The target was LutR, a helix-turn-helix transcriptional regulator from Vibrio. Its binding site comprised two helical stretches and the loop between them, a surface mixing nonpolar side chains with polar and acidic ones.

The target sequence, possibly a single domain of the protein, was: MSPEKSYMKVVNYLLNQIQNGVYVQGDRLPAERKLVEELGVSRTNVREAMVVLEIHGIAEIISGSGVILKKDDFTGIHIGSLADSVLSISEVLETRKVIEPQIAALAAIRITEDELNELENYLMLMKSSQFISDRELRKATSIDADCQFHNCIARACRNAMLSQIQKEIFSTHLNNETRKRMDKLASEPAADGYWIGDHTRIFAAIKNKDPQQAEQAVLNHINNVITALS

The starting design, an 88-residue minibinder, was: MSPEELKLALKIALMAGPSTMKKVKNIIVKKYFKNSDLKPEFEATAEELLKLMEKLKGTSDPEEKKKIKEEIEEKLNELVDIYEKAKQ

Here is the predicted structure of the unmutated complex.
């Protein structure tokens, strides 16, 4: 038997319980505290395991409410491949650099007026979130607005495969320390914010219907993220 | 947290979508309603607000949209009032 990463102990336990009918589609999976106690694992291991299940569409993580089982039929899922689901931040950012500038270029050509208004609204929500002094609430609103901003651009590019890839990039879960750093960057209050300035330039390029400017603005944004995380 | 900041957070969450609204509601309840008898009222009012937003999305008549937006503002103010009562 191959050595098991600690979070895979949790994954295998949960898959076994689901396969045995202990949990069915729509059920809430056991609380983090219960799994830590019963399995003798860390809270980090439990969180990583839930990420693995969510990446594969098996579960949905609902912040503050727990984890809901979405799929109880695992036909075609190789359990060993679940162990490789947690991607490094460098792989995520490299993928973003390859894909997202081209998505933005297409969106600049194809965006409708309604979608442009929607995109502006997400930018304004990001800006407005900086006035919330409660850090947890600021993170929740700012990060979700950021995610919606990029997903809106992806929908506007009018390529469903690219849109699905973008959605998967933004649903990728990272280790807790990297996630904290990303969250801080997205929610840090500033007069013209590091993130806010980048997103304003992306919006302006798309509004101007300038695909080369949109491509460059997104690339510059991702490079700024890479620099901030170095 | 000031009532103005609470209202802003709720407005942002509502505009961002149902999952964001549920996340923000859960954070507020956990932090400020942990042992409050007003918790069920806050959660019920937040759910009514989500239903109004869903109704707004399904409405094309400008007069009806305006009425629903006014109802949303009233519910937001109600949530702020419940929060203020819970702090006492």
């Amino acid at each position: 038997m191959s050595p098991e990463k600690s979070y895979m102990k949790v994954v295998n336990y949960l898959l076994n319980q689901i396969q045995n009918g202990v949990y069915v589609q729509g059920d809430r999976l056991p609380a983090e505290r219960k799994l830590v106690e019963e399995l003798g694992v860390s809270r980090t291991n439990v969180r990583e395991a839930m990420v693995v299940l969510e990446i594969h569409g098996i579960a949905e993580i609902i912040s503050g409410s727990g984890v809901i089982l979405k799929k109880d039929d695992f036909t075609g899922i190789h359990i060993g491949s679940l162990a490789d689901s947690v991607l490094s931040i460098s792989e995520v950012l490299e993928t973003r650099k390859v894909i997202e500038p081209q998505i933005a270029a297409l969106a600049a050509i194809r965006i409708t007026e309604d979608e442009l208004n929607e995109l502006e609204n997400y930018l304004m929500l990001m800006k407005s979130s900086q006035f919330i002094s409660d850090r947890e609430l600021r993170k929740a609103t700012s990060i979700d607005a950021d995610c919606q901003f990029h997903n809106c651009i992806a929908r506007a590019c009018r390529n469903a495969m690219l849109s699905q890839i973008q959605k998967e990039i933004f649903s990728t879960h990272l280790n807790n320390e990297t996630r904290k750093r990303m969250d801080k960057l997205a929610s840090e209050p500033a007069a013209d914010g590091y993130w806010i300035g980048d997103h304003t330039r992306i919006f302006a390029a798309i509004k101007n219907k300038d695909p080369q400017q949109a491509e460059q603005a997104v690339l510059n944004h991702i490079n700024n993220v890479i620099t901030a995380l170095s | 947290m000031s009532p103005e900041e609470l209202k802003l957070a709720l407005k942002i969450a509502l505009m961002a979508g149902p999952s964001t609204m549920k996340k923000v509601k859960n954070i507020i309840v956990k932090k400020y309603f942990k042992n409050s008898d007003l918790k069920p009222e806050f959660e019920a009012t937040a759910e009514e607000l989500l239903k109004l937003m869903e109704k707004l999305k399904g409405t094309s008549d400008p007069e009806e949209k305006k009425k629903i937006k006014e109802e949303i503002e009233e519910k937001l103010n109600e949530l702020v009032d419940i929060y203020e009562k819970a702090k006492q």

The binder's first helix lay against target residues Leu125, Ser128, Ile132, Ser133 and Thr141. Its second covered the target's Leu137 and offered lysines to Asp134, Glu136 and Asp144. Throughout, residues numbered above 100 belong to the target and the rest to the binder. All structures and binding outcomes came from computation rather than experiment. Each candidate was made from, and compared with, the best design so far, called the parent.

The first candidate carried V24L, enlarging a second-helix valine that rested on the target's Leu137. The sequence containing V24L was predicted to bind more loosely. The leucine touched Thr141 instead of Leu137, and binder Lys23 lost contact with Ala140, suggesting that the longer side chain disturbed the local fit.

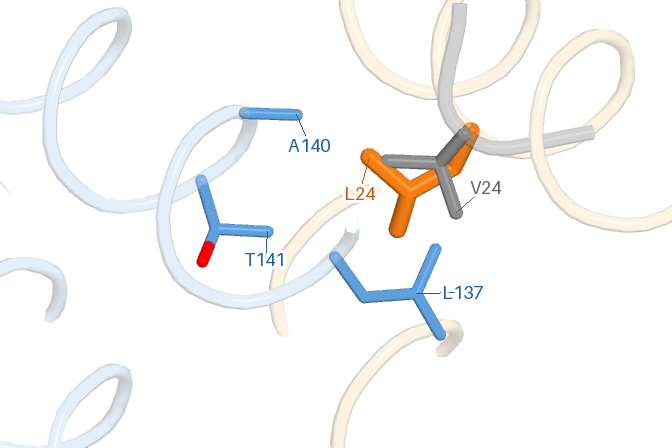
V24L, with the old side chain in gray, the new in orange, and target residues Leu137, Ala140 and Thr141 in blue. In every panel, a dashed line is a polar contact in that particular model; only those that persist from model to model count as bonds in the text.

The next candidate combined E5S, M15Q and I28T. In the first helix, Glu5 hydrogen-bonded to the target's Ser133 and Met15 touched Leu125; in the second, Ile28 touched Leu137. This variant was modelled as engaging the target more strongly and became the parent, carrying all three edits forward. Ser5 and Gln15 kept their predecessors' contacts, while Thr28 only grazed Leu137. Binder Ala9 and Ile12 gained contact with Ile132, and Ala16 formed a backbone hydrogen bond to Gln148. The first helix may have settled closer, though no single edit could be credited.

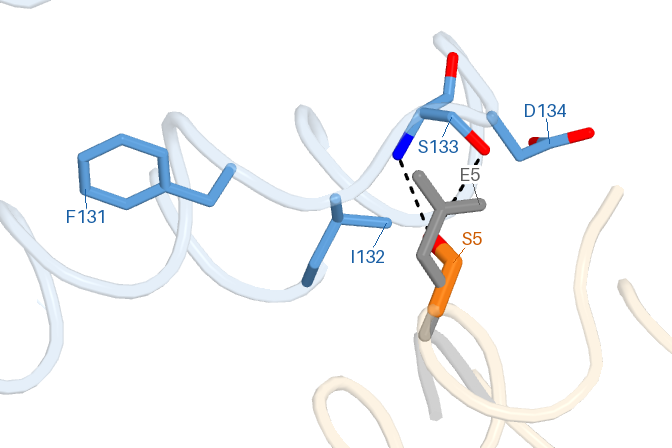
E5S beside the target loop from Phe131 to Asp134.

I27F put an aromatic ring in place of a second-helix isoleucine lying against the target's Glu136 and Leu137. In this variant, the predicted interaction was greatly weakened. Phe27 kept both contacts and added Asp134, but binder Lys31 lost its salt bridge to Glu136. The ring probably crowded this acidic edge.

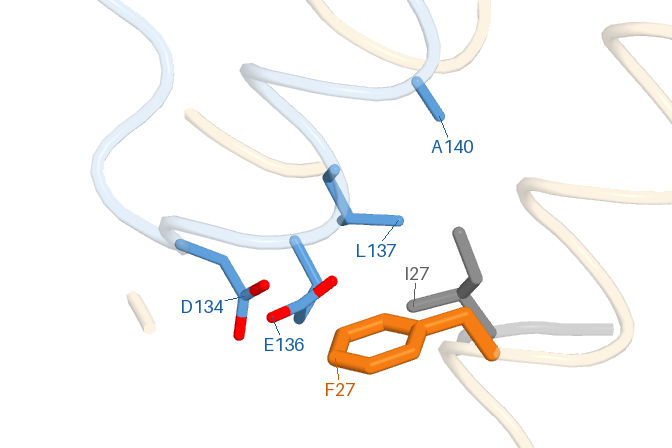
I27F among target residues Asp134, Glu136, Leu137 and Ala140.

S5N, L8V and K31H together altered the serine bonded to the target's Ser133, the leucine on Phe131 and Ile132, and the lysine paired with Asp134 and Glu136. The computed affinity came out far behind the parent's. No reliable bound arrangement emerged, so lost packing and charge pairing were only possible explanations.

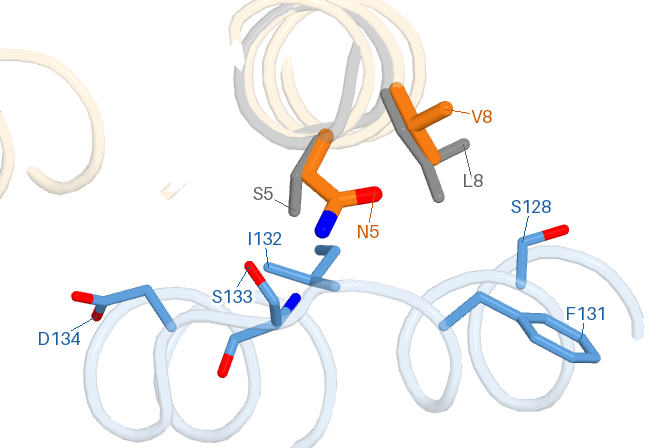
S5N and L8V overlaid on the parent's pose, near target residues Phe131, Ile132 and Ser133.

I27Y replaced the isoleucine on the target's Glu136 and Leu137 with tyrosine. With it in place, the binder was predicted to underperform the parent by a wide margin. It could not be placed with confidence, but together with I27F the result suggested too little room for a ring.

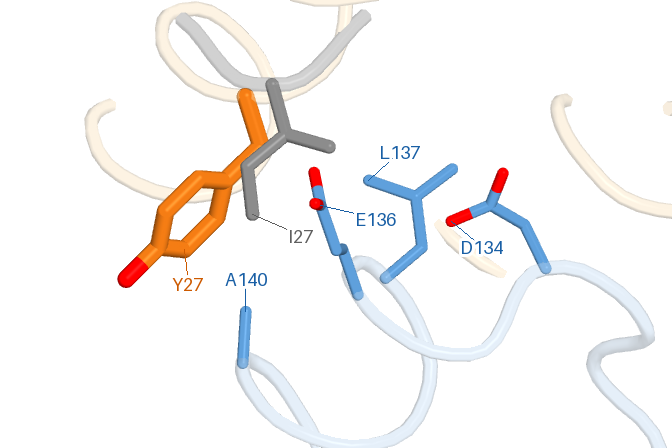
I27Y near target residues Asp134, Glu136 and Leu137.

S5I exchanged the serine bonded to the target's Ser133 for a branched, nonpolar residue. The resulting sequence was expected to bind more loosely. Ile5 touched Ile132, but the hydrogen bonds vanished, as did binder Ala9's contact with Ile132. The new packing apparently did not repay those losses.

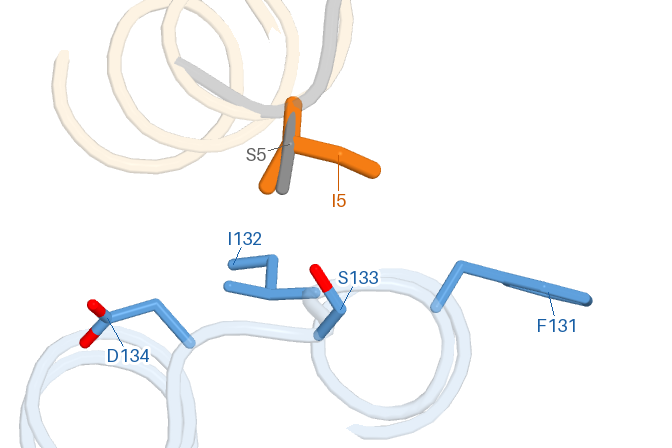
S5I near target residues Ile132 and Ser133, with the parent overlaid on the new pose.

M1H, V24M and I27L changed the binder's first residue and two second-helix residues, all touching the target's Leu137, with Ile27 also on Glu136. The variant was computed to engage far less strongly than the parent, and its position was uncertain. Reshaping three neighbors of one leucine may have spoiled their joint fit.

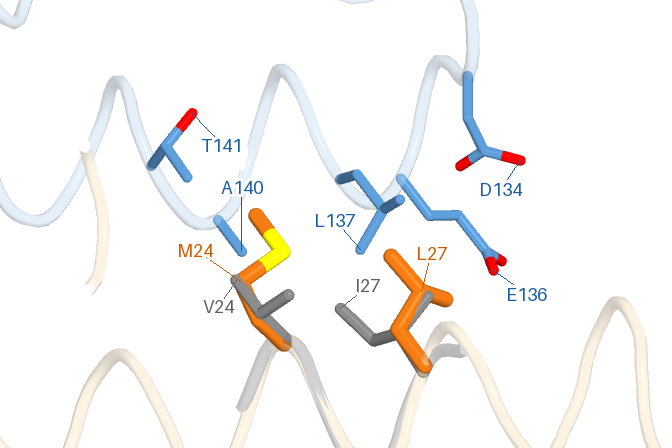
I27L and V24M overlaid on the parent's pose, near target residues Glu136, Leu137 and Thr141.

Another candidate joined I27L to A9P and K23E. Ala9 had touched the target's Ile132, and Lys23 had formed a salt bridge with Asp144. The modelled interaction was severely weakened, leaving no dependable contacts to inspect. Proline could have distorted the first helix, and glutamate could have repelled Asp144.

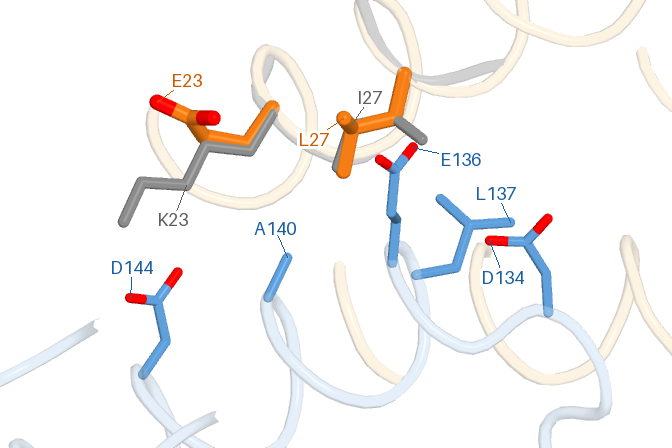
I27L and K23E overlaid on the parent's pose, near target residues Leu137 and Asp144.

A9V, T20N and T28L replaced the alanine on the target's Ile132 and two second-helix threonines, one hydrogen-bonded to Asp144 and the other grazing Leu137. Predicted affinity fell far behind the parent's. Without a trustworthy complex, added bulk could not be separated from a disturbed hydrogen bond as the cause.

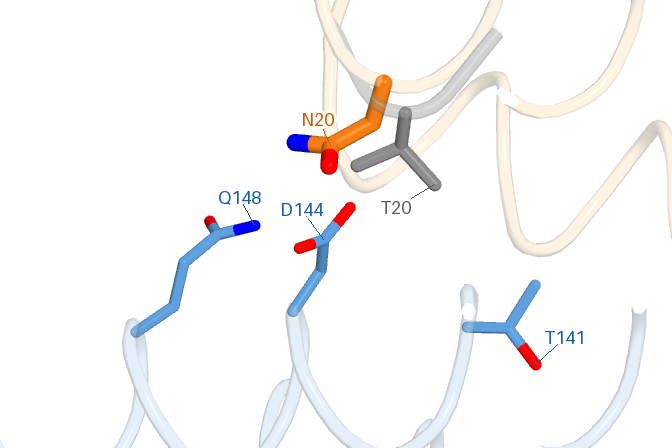
T20N overlaid on the parent's pose, near target residues Thr141, Asp144 and Gln148.

I12A, K22E and I27Y came together. Ile12 had nestled among the target's Leu125, Ser128, Ser129, Ile132 and Thr141, whereas Lys22, in the second helix, had no steady partner. The binder was predicted to underperform badly and found no convincing placement. Alanine probably left a gap, although I27Y alone had already caused a large setback.

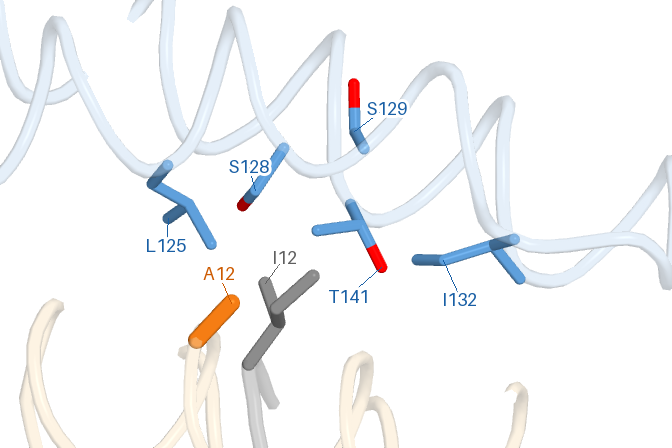
I12A among target residues Leu125, Ser128, Ser129, Ile132 and Thr141.

A9G, I12L and K31E altered two first-helix residues touching the target's Ile132 and the lysine paired with Asp134 and Glu136. This sequence was computed to bind much more loosely, and its bound geometry was unresolved. Glycine may have loosened the helix, while glutamate would have faced like charges.

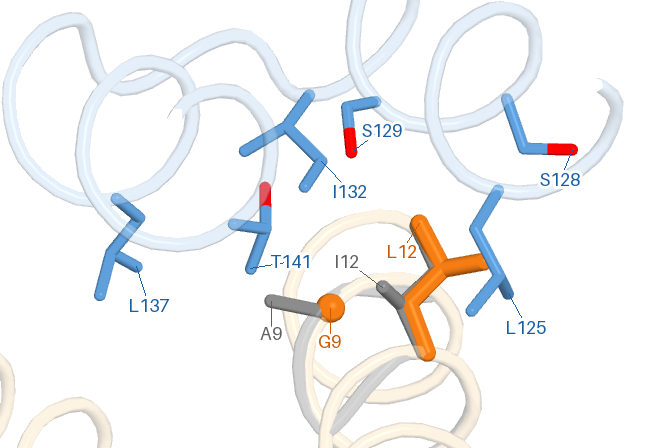
I12L and A9G overlaid on the parent's pose, near target residues Leu125, Ile132 and Leu137.

Y32K removed a second-helix tyrosine that leaned on and hydrogen-bonded to the target's Asp134. The variant was predicted to engage about as strongly as the parent, which was retained. Lys32 made no lasting contact, binder Lys31 shifted its packing from Asp134 to Glu136, and Ala9 left Ile132. The tyrosine's contacts therefore seemed dispensable.

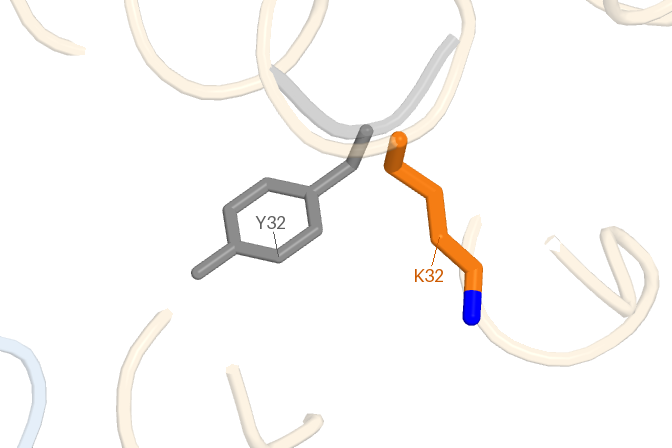
Y32K, with the parent overlaid on the new pose and no target residue near enough to draw.

S5H substituted a larger polar residue for the serine bonded to the target's Ser133. In this variant, the computed interaction was weakened. His5 kept those bonds, pressed against Ser133 and added a bond to Phe131's backbone. However, binder Ile12 lost Ile132, and Ala16 lost its bond to Gln148. The ring may have shifted the helix, gaining locally at a cost farther along.

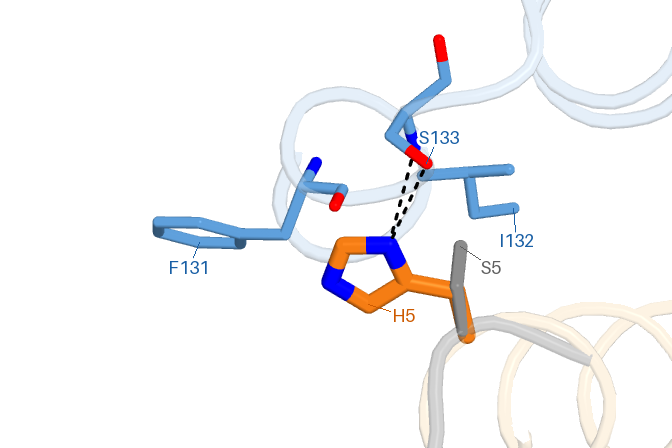
S5H beside target residues Phe131 to Ser133, with the parent overlaid on the new pose.

I12L was then made alone, at the isoleucine reaching from the target's Leu125 to Ile132 and Thr141. Its predicted affinity came out behind the parent's. Leucine kept every contact except Thr141. Because the two residues are isomers, branching pattern rather than size probably made the difference.

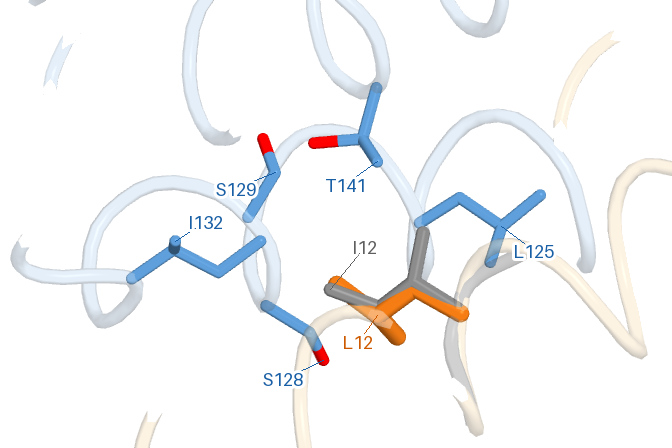
I12L near target residues Leu125, Ile132 and Thr141, with the parent overlaid on the new pose.

L8G and V24K next accompanied I12L. Leu8 had covered the target's Phe131 and Ile132, and Val24 had met Leu137. With these edits, the binder was expected to fall far short of the parent. No credible complex formed in the model; removing a nonpolar side chain and placing a charge against Leu137 plausibly compounded the cost of I12L.

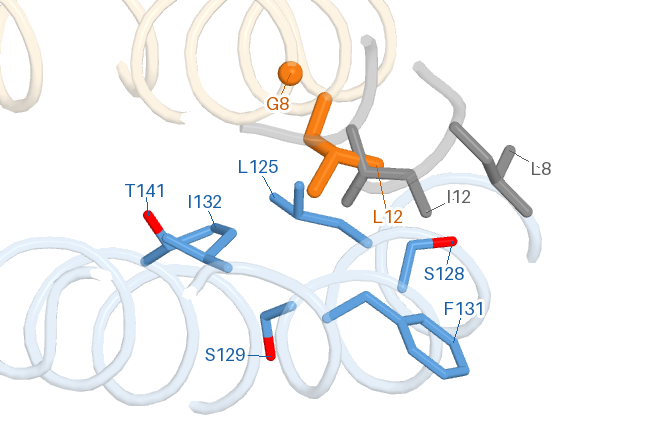
I12L and L8G near target residues Leu125, Phe131 and Ile132.

A16L enlarged a first-helix alanine whose only contact was a backbone hydrogen bond to the target's Gln148. The sequence containing A16L was predicted to bind much more tightly and became the parent. Leu16 packed against Tyr122, Leu125, Thr141, Asp144, Ala145 and Gln148, and binder Gln15 gained a hydrogen bond to Asn121. Leucine apparently filled a vacant pocket between the target's helices, outweighing the loss of the backbone bond, Ile12's contact with Ile132 and Lys31's salt bridge to Glu136.

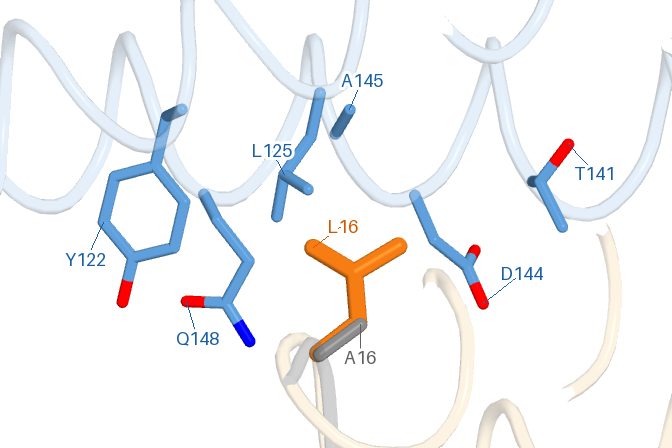
A16L among target residues Tyr122, Leu125, Thr141, Asp144, Ala145 and Gln148.

The best design overall carried E5S, M15Q, A16L and I28T. Its interface was confidently modelled, and its predicted binding far surpassed that of the starting design.

Its sequence was: MSPESLKLALKIALQLGPSTMKKVKNITVKKYFKNSDLKPEFEATAEELLKLMEKLKGTSDPEEKKKIKEEIEEKLNELVDIYEKAKQ

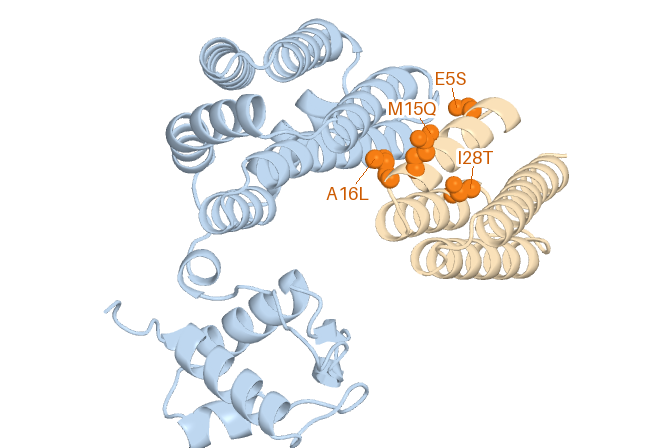
The final complex, with the target in pale blue, the binder in pale orange and the changed side chains as orange spheres.

For this target, the predictions favored a nonpolar face on the binder's first helix: Leu16 between the target's helices, isoleucine rather than leucine at position 12, and Leu8 and Ala9 against the loop at Ile132. At position 5, small, hydrogen-bonding serine was preferred to isoleucine or histidine. On the second helix, they favored compact, branched Val24 and Ile27 over the target's Leu137. Thr20 and Lys23 met the target's Asp144 and Lys31 met Asp134, a sensible match of donors and positive charges to acids, although these three binder positions, like 8 and 9, were edited only in combinations. Position 32 tolerated lysine.

The predictions argued against aromatic rings at position 27 and leucine at 24 and, less directly, against helix-breaking residues or acids facing the target's acids. Extra contacts alone were a poor guide: added bulk appeared to help where the target offered an unfilled pocket, and to hurt where the existing side chain already fitted.